# Substitutions in a minibinder against a DUF309 protein

The target is a DUF309 domain-containing protein from unclassified Caldilineaceae.

Target sequence: MPDGGLDPLSADAAEGVRLFNAGRYHAQHEAFEDAWNAEPRPVREMYQGILQIGLAFLQLQNRNRPGSIKMFGRGVPRLRPLPDVVQGVQIRRFLSESLQVFQALSDAGRRPNWSSLERDLPSVHVTEPG

Starting binder sequence: SEIEKIIKKVAEKLKKKKDKGEEYALLVDFEGTLYMIYLEVDEKSKEGKFKLKFQKLNDDGSEEEVLETSNVEELLKEFEKKLKKLE

This is the structural model for those sequences.
């Protein structure tokens, strides 16, 4: 568990999650960058990993397959070493669902069914403290 | 074995996509190290020439180019070499 990983999401990180789940992938990146700039502890790497996956989804919406794959290659390594839940965020679930998108995008080659890929892009799920 | 199984799976996937003339990207996780293999097809080539890029992905989001080649067997040998160093 990274230092800070048992604390609640910051206000900026929570806004990043809300925007991400609204499909506002450019705006979520800005909110998570603000959270990242304000967080000195290692948990900040979670914010970078999530925002980069969000940018991969933005590139997918723009039908930019090489750009999307590149952003997956940046975000996945940042999330992969994290525990299953960090600051209430279900990291294992998000990473698993995001890798399914990556695999589908890769398997499709140069002519993806873009509408199918976009229909079910995963959300960031946050577990509420009891 | 475990390395031989990984190499066989990677070879099968790359050969299938190469034979179809299709681009591909493959993530492989082994002993805590993450690799990306790209198969790119040269659209300017009438012969359907292809290129393989083999990269190590670091936890900080940076990547290290390990190899770029047009030879699948060369990539597989270098990949196996990298995995054996992690054992």
């Amino acid at each position: 568990m990274p230092d800070g990983g048992l604390d609640p999401l910051s206000a900026d990180a929570a806004e990043g999650v809300r925007l991400f789940n609204a499909g506002r992938y450019h705006a979520q990146h800005e909110a998570f960058e603000d959270a990242w700039n304000a967080e000195p502890r290692p948990v900040r790497e979670m914010y970078q990993g999530i925002l980069q996956i969000g940018l991969a989804f933005l590139q997918l919406q723009n039908r930019n397959r090489p750009g999307s794959i590149k952003m997956f290659g940046r975000g996945v390594p940042r999330l992969r070493p994290l525990p299953d839940v960090v600051q209430g965020v279900q990291i294992r679930r998000f990473l698993s669902e995001s890798l399914q998108v990556f695999q589908a995008l890769s398997d499709a080659g140069r002519r993806p069914n873009w509408s199918s890929l976009e229909r079910d892009l995963p959300s960031v799920h946050v577990t509420e403290p009891g | 074995s475990e390395i031989e199984k990984i190499i066989k799976k990677v070879a099968e996937k790359l050969k299938k996509k190469k034979d179809k003339g299709e681009e591909y990207a493959l993530l492989v996780d082994f002993e805590g190290t993450l690799y990306m293999i790209y198969l790119e097809v040269d659209e300017k080539s009438k012969e359907g020439k292809f290129k393989l890029k083999f990269q190590k992905l670091n936890d900080d989001g940076s990547e290290e180019e390990v190899l770029e080649t047009s030879n699948v067997e060369e990539l597989l040998k270098e990949f196996e070499k990298k995995l054996k160093k992690l054992e």

All the structures and outcomes described here came from computational prediction, and none was measured in an experiment.

## 1. E23G+D60M

The E23G+D60M mutant scored far below the starting design. Both substitutions removed acids from binder loops: E23 had formed salt bridges with target R65 and R110, and D60 had made a backbone hydrogen bond to target R78. The mutant could not be placed reliably. Losing negative charge beside three arginines was a plausible cause, and the start remained the working design.

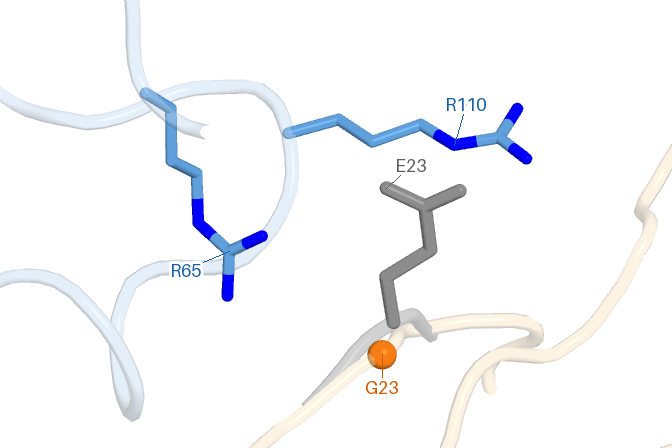
E23G overlaid on the earlier pose near target R65 and R110, with the old side chain gray, the new one orange and target residues blue. The close-ups each come from a single predicted structure, whose polar contacts are dashed; a bond that most other predictions lack is treated as absent in the text.

## 2. L26M+V41E

With L26M+V41E, predicted affinity was higher. On the binder's second strand, V41 had packed against target R110, and glutamate kept that packing while adding a salt bridge. M26, on the first strand, only grazed target F102, while binder A25 lost its packing there. The new charge pair was the likelier source of the gain, though it was not tested alone. This mutant became the working design.

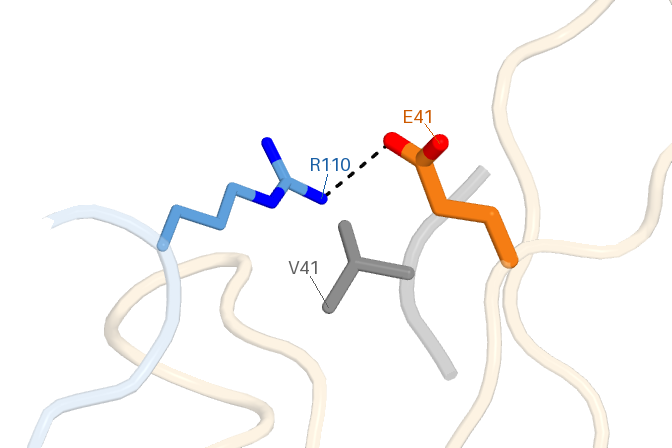
V41E beside target R110.

## 3. E23A+L27K

E23A+L27K scored far below the working design. Binder E23 was by now only brushing the target, but L27, on the first strand, packed against target F102. The mutant had no dependable pose. Lysine would have brought a charge to a hydrophobic contact, which probably cost more than trimming the loop side chain.

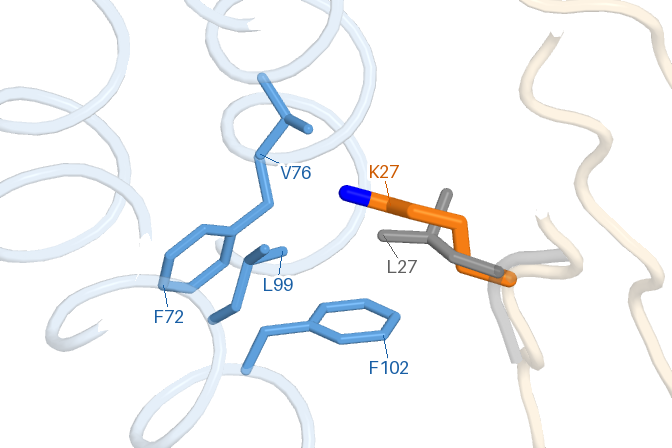
L27K superimposed on the earlier pose, with target F72, V76, L99 and F102.

## 4. G21A+E23I+E41L+L57A

Predicted affinity was far lower for G21A+E23I+E41L+L57A. In the binder loop bearing E23, G21 had made a backbone hydrogen bond to target R110, the salt-bridge partner of binder E41. On the third strand, binder L57 had covered target G73 and P77. No convincing complex emerged. The mutant gave up two acids, a flexible glycine and much of a hydrophobic side chain, and any of these losses could have mattered.

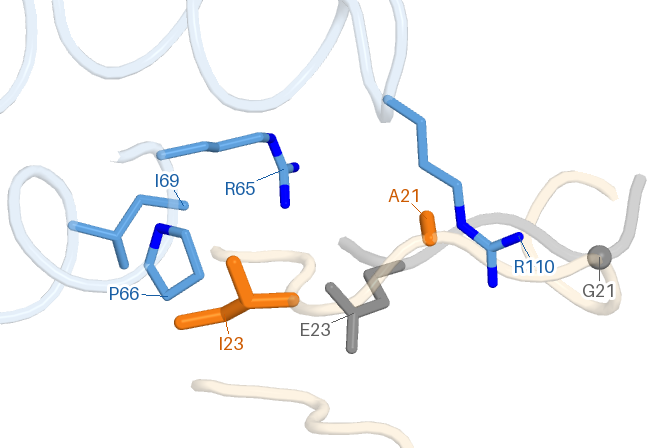
E23I and G21A set on the earlier pose, near target R65, P66, I69 and R110.

## 5. K13H+Y24S+Y38K+F50Y

This mutant, K13H+Y24S+Y38K+F50Y, also scored far below the working design. Y24, on the binder's first strand, had packed against target S106 and D107 and hydrogen-bonded to Q103 and D107. Serine kept a hydroxyl but lacked the ring and the reach, and it merely skimmed target R65 and S106. The other three binder positions had little or no target contact before or after, so the loss of Y24 was the most evident explanation.

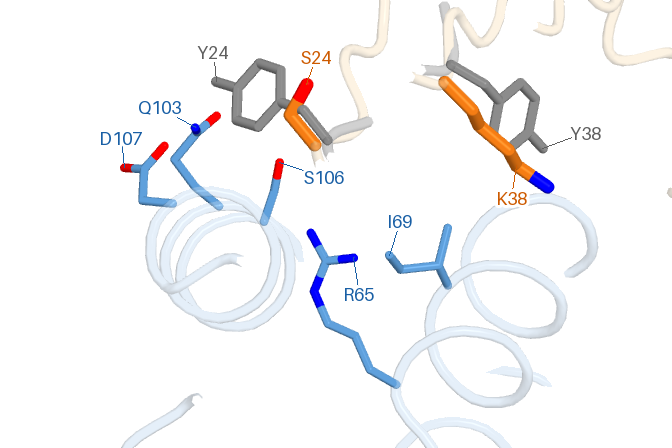
Y24S and Y38K with target R65, I69, Q103, S106 and D107.

## 6. L34D+D60N

For L34D+D60N, predicted affinity was much lower. L34, on the binder's second strand, had lain against target P77 and R80, and binder D60 had made its backbone hydrogen bond to target R78. The mutant's placement was uncertain. An aspartate might seem suited to a nearby arginine, but position 34 apparently needed a nonpolar surface against the proline ring. Neutralizing D60 may have added to the cost.

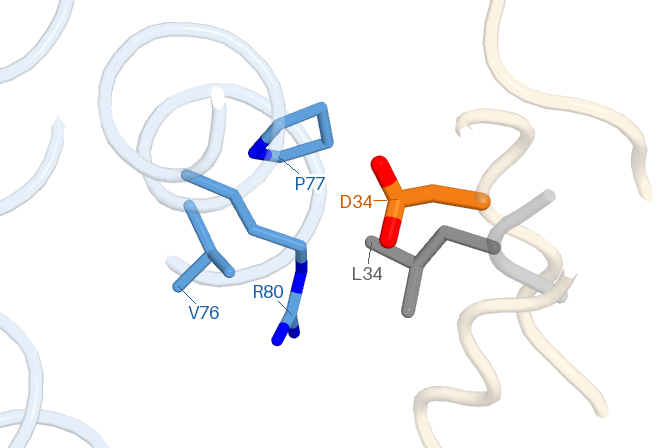
L34D next to target V76, P77 and R80.

## 7. K17N+E23Q+L34Q+L57M

The K17N+E23Q+L34Q+L57M mutant scored far below the working design. From the binder's first helix, K17 had hydrogen-bonded to the backbone of target D107, a reach that asparagine might not manage. Binder L34 and L57 had both packed on target P77, and E23 had supplied a loop charge. Without a trustworthy pose the effects could not be separated, although a polar residue at 34 had again accompanied a large drop.

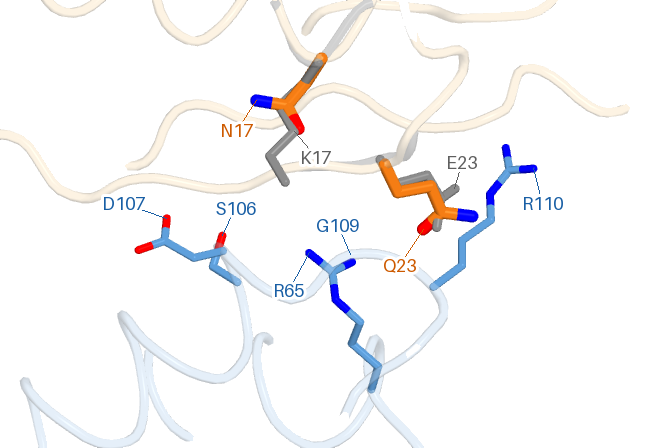
E23Q and K17N mapped onto the earlier pose, with target R65, S106, D107, G109 and R110.

## 8. M26V+M36I

M26V+M36I left predicted affinity far lower. M36, on the binder's second strand, had packed against target F102, whereas the shorter, branched isoleucine made no lasting contact. Binder position 26 grazed F102 as either residue. A new salt bridge from binder K13 to target D107 did not compensate. I inferred that position 36 needed reach as well as hydrophobicity, though M26V may have contributed.

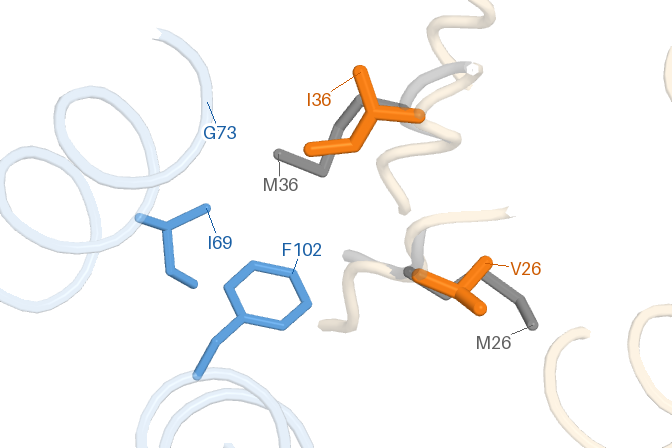
M36I and M26V facing target I69, G73 and F102.

## 9. E23D+Q55Y+D59T+G61D

E23D+Q55Y+D59T+G61D scored above the working design. Where binder E23 had made only glancing contacts, D23 packed on target R110 and formed a backbone hydrogen bond with R65. Binder positions 59 and 61, in another loop, also engaged more closely. T59 packed on target P77 and made a backbone hydrogen bond to R78, while D61 hydrogen-bonded to target Q52, packed on R74 and formed a salt bridge with R78. Binder Y55 made no stable target contact.

Elsewhere, binder L27 and L34 gained packing on target V76, while G32 and D60 lost their backbone hydrogen bonds to the target. Short acids beside arginines made chemical sense, but no single substitution could be credited. All four were carried into the new working design.

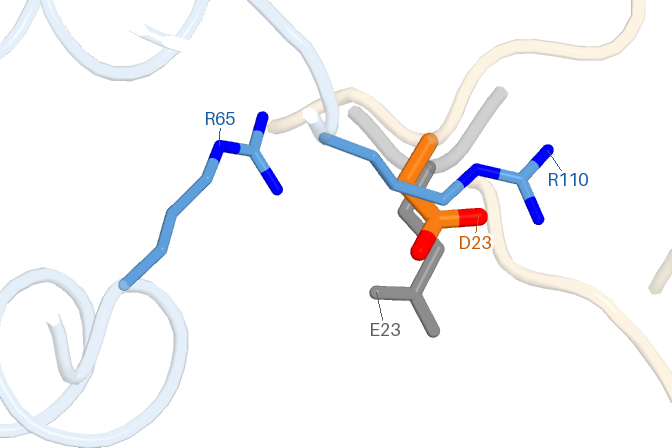
E23D with target R65 and R110.

## 10. A25V+L27R

Predicted affinity was far lower with A25V+L27R. On the binder's first strand, A25 had packed on target I69 and made a backbone hydrogen bond to S106, while L27 covered target V76 and F102. The prediction settled on no clear pose. Valine may have crowded a close approach, and arginine, like lysine before it, would have put a charge against a hydrophobic patch.

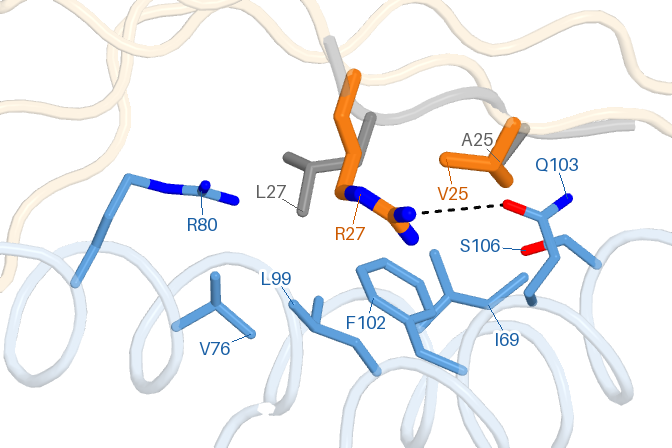
A25V and L27R with target I69, V76, R80, L99, F102, Q103 and S106.

## 11. E22D+L57I

The E22D+L57I mutant scored far below the working design. Binder E22 had only brushed target R110, whereas L57 packed over target G73 and P77. These conservative substitutions left no reliable pose, and the contacts did not readily explain so large a drop. Leucine's particular shape may have mattered, since alanine and methionine at 57 had also appeared in low-scoring mutants.

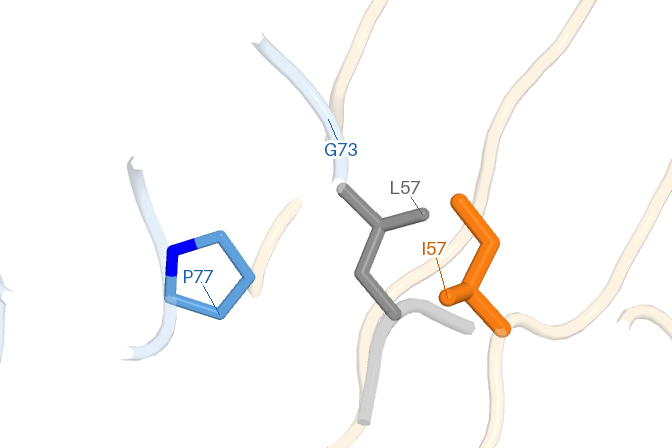
L57I beside target G73 and P77.

## 12. K13R+D23H

K13R+D23H had a much lower predicted affinity. Binder K13 had been salt-bridged to target D107, but arginine only grazed target Q103. Binder H23 lost the aspartate's packing on target R110 and its backbone hydrogen bond to R65. Binder M36 gained packing on target I69, while L34 lost it on V76. Both substituted sites had loosened, so either could have been responsible.

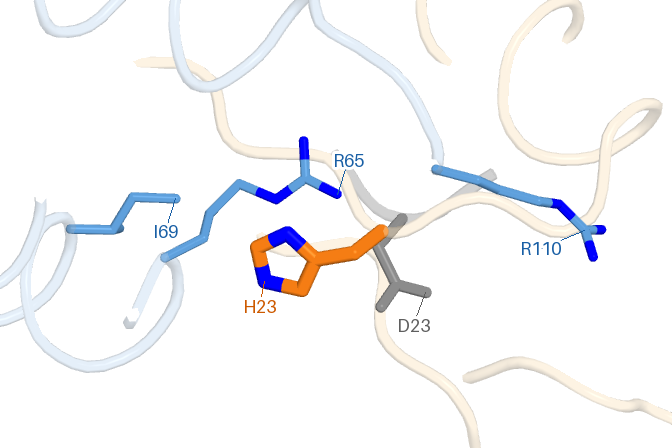
D23H near target R65, I69 and R110.

## 13. A25M+M36R+T59N+D60P

With A25M+M36R+T59N+D60P, the score fell far below that of the working design. The binder gained bulk at A25, which had sat against target I69, and charge at M36, which had packed on target F102. Its loop lost T59, the partner of target P77 and R78, and took on a proline that could have restricted the backbone. No credible pose remained to distinguish these possible causes.

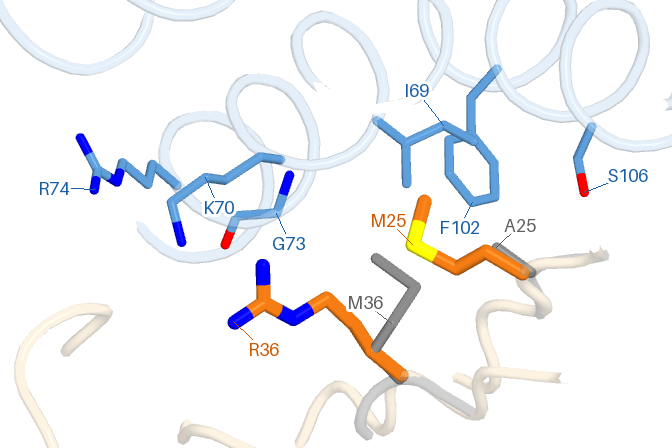
A25M and M36R overlaid on the earlier pose, with target I69, K70, G73, R74, F102 and S106.

## 14. L34I+D61G

L34I+D61G scored about level with the working design. Binder I34 kept the packing on target P77 and R80 but lost that on V76. G61 gave up the aspartate's interactions with target Q52, R74 and R78, and the backbone hydrogen bond to R78 passed from binder T59 to D60. Either D61 contributed less than its contacts suggested, or isoleucine offset its loss. Neither substitution was carried forward.

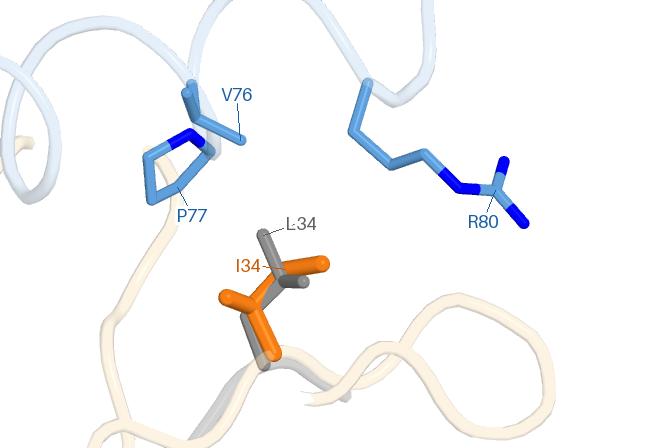
L34I against target V76, P77 and R80.

## 15. T59E+D61G

Predicted affinity for T59E+D61G was far lower. Binder E59 packed on target P81, losing the threonine's contacts with target P77 and R78. As in the previous mutant, binder G61 barely reached the target and D60 took up the backbone hydrogen bond to R78. The comparison pointed toward T59E as the costly substitution, although this mutant also lacked L34I.

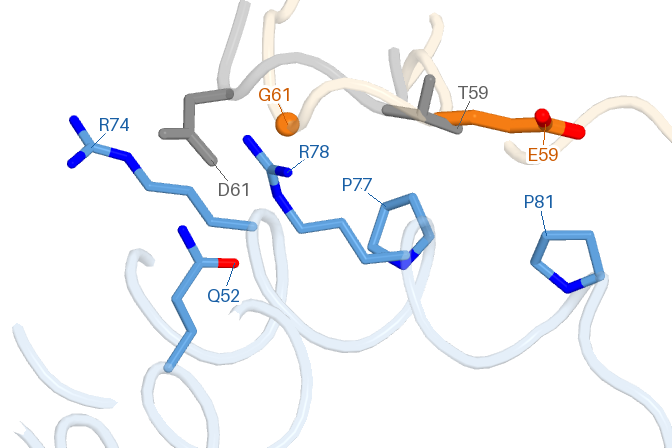
T59E and D61G with target Q52, R74, P77, R78 and P81.

## 16. D29Q+T59E

D29Q+T59E scored far below the working design. D29, on the binder's first strand, had packed and formed a salt bridge with target R80, a charge pairing that glutamine could not keep. Binder T59, which had rested on target P77, was again replaced by a longer, charged residue. The pose was unreliable, and both substitutions were reasonable suspects.

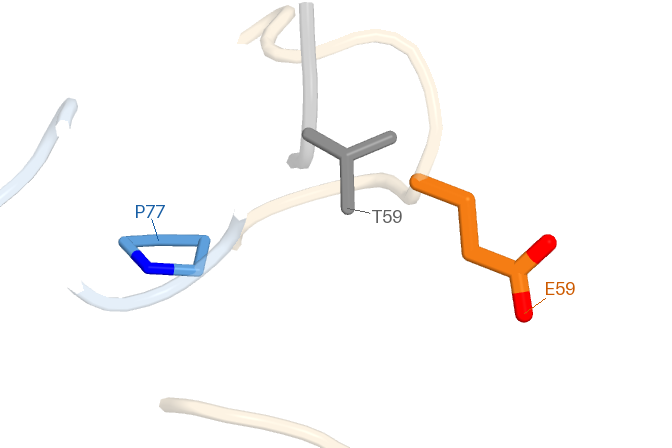
T59E superimposed on the earlier pose beside target P77.

## 17. E22R+D61L

For E22R+D61L, predicted affinity was again far lower. Binder E22 had lain near target R110, and D61 had engaged target Q52, R74 and R78. The mutant found no well-defined pose. Because D61 had been lost without a net penalty in mutant 14, its missing salt bridge seemed an insufficient explanation. Leucine's bulk in a polar site, or repulsion between binder R22 and target R110, may have mattered more.

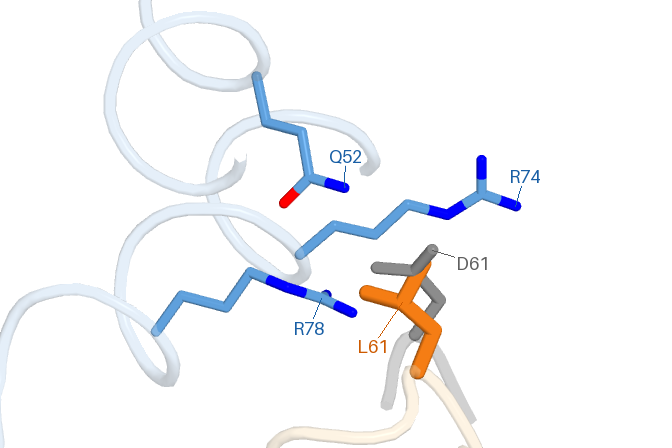
D61L among target Q52, R74 and R78.

## 18. L34I+F79L

The L34I+F79L mutant scored above the working design. Binder I34 again packed on target P77 and R80 without reaching V76, and binder T59 lost its packing on P77. Position 79, in the binder's second helix, had no sustained target contact as either residue. The contacts did not explain the gain, which might have involved the binder's internal packing. Both substitutions were kept.

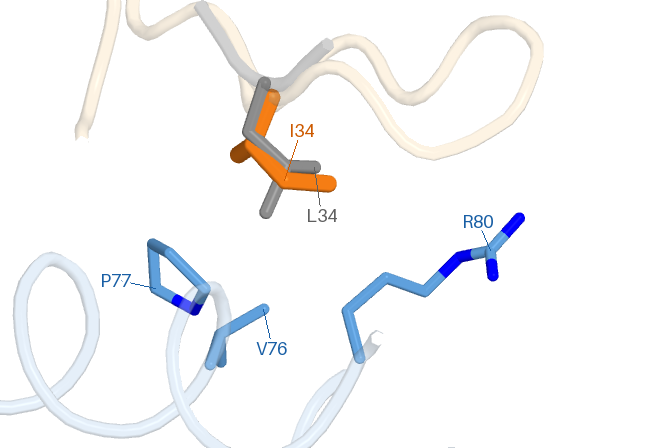
L34I with target V76, P77 and R80.

## What the predictions favored

Mutant 18 was the best design overall, carrying E23D+L26M+L34I+V41E+Q55Y+D59T+G61D+F79L. It scored far above the start, and its interface was predicted with confidence.

Final binder sequence: SEIEKIIKKVAEKLKKKKDKGEDYAMLVDFEGTIYMIYLEEDEKSKEGKFKLKFYKLNTDDSEEEVLETSNVEELLKELEKKLKKLE

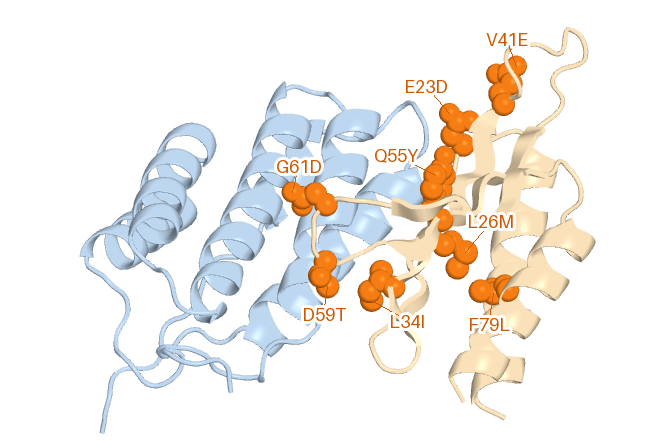
The final complex, with the target pale blue, the binder pale orange and side chains that differ from the start as orange spheres.

The predictions favored a nonpolar sheet face against the target's helices. That meant a small A25 against target I69 and F102, L27 on V76 and F102, a long M36 on F102, leucine or isoleucine at 34 on P77 and R80, and L57 over G73 and P77. Binder Y38 added packing on target I69.

Around that face, the favored design paired acids with the target's basic residues: binder D23 and E41 with R110, D29 with R80, E63 with K70, and the apparently less essential D61 with R78. Binder Y24 hydrogen-bonded to target Q103 and D107, K17 reached the D107 backbone, and a compact T59 made a backbone hydrogen bond to target R78.

The predictions argued against charged or polar residues at binder 27, 34 and 36, extra bulk at 25, shorter side chains at 24 and 36, glutamate at 59, replacing L57, and losing the acid at 23 or 29. Every mutant combined substitutions, so each of these preferences remained an inference.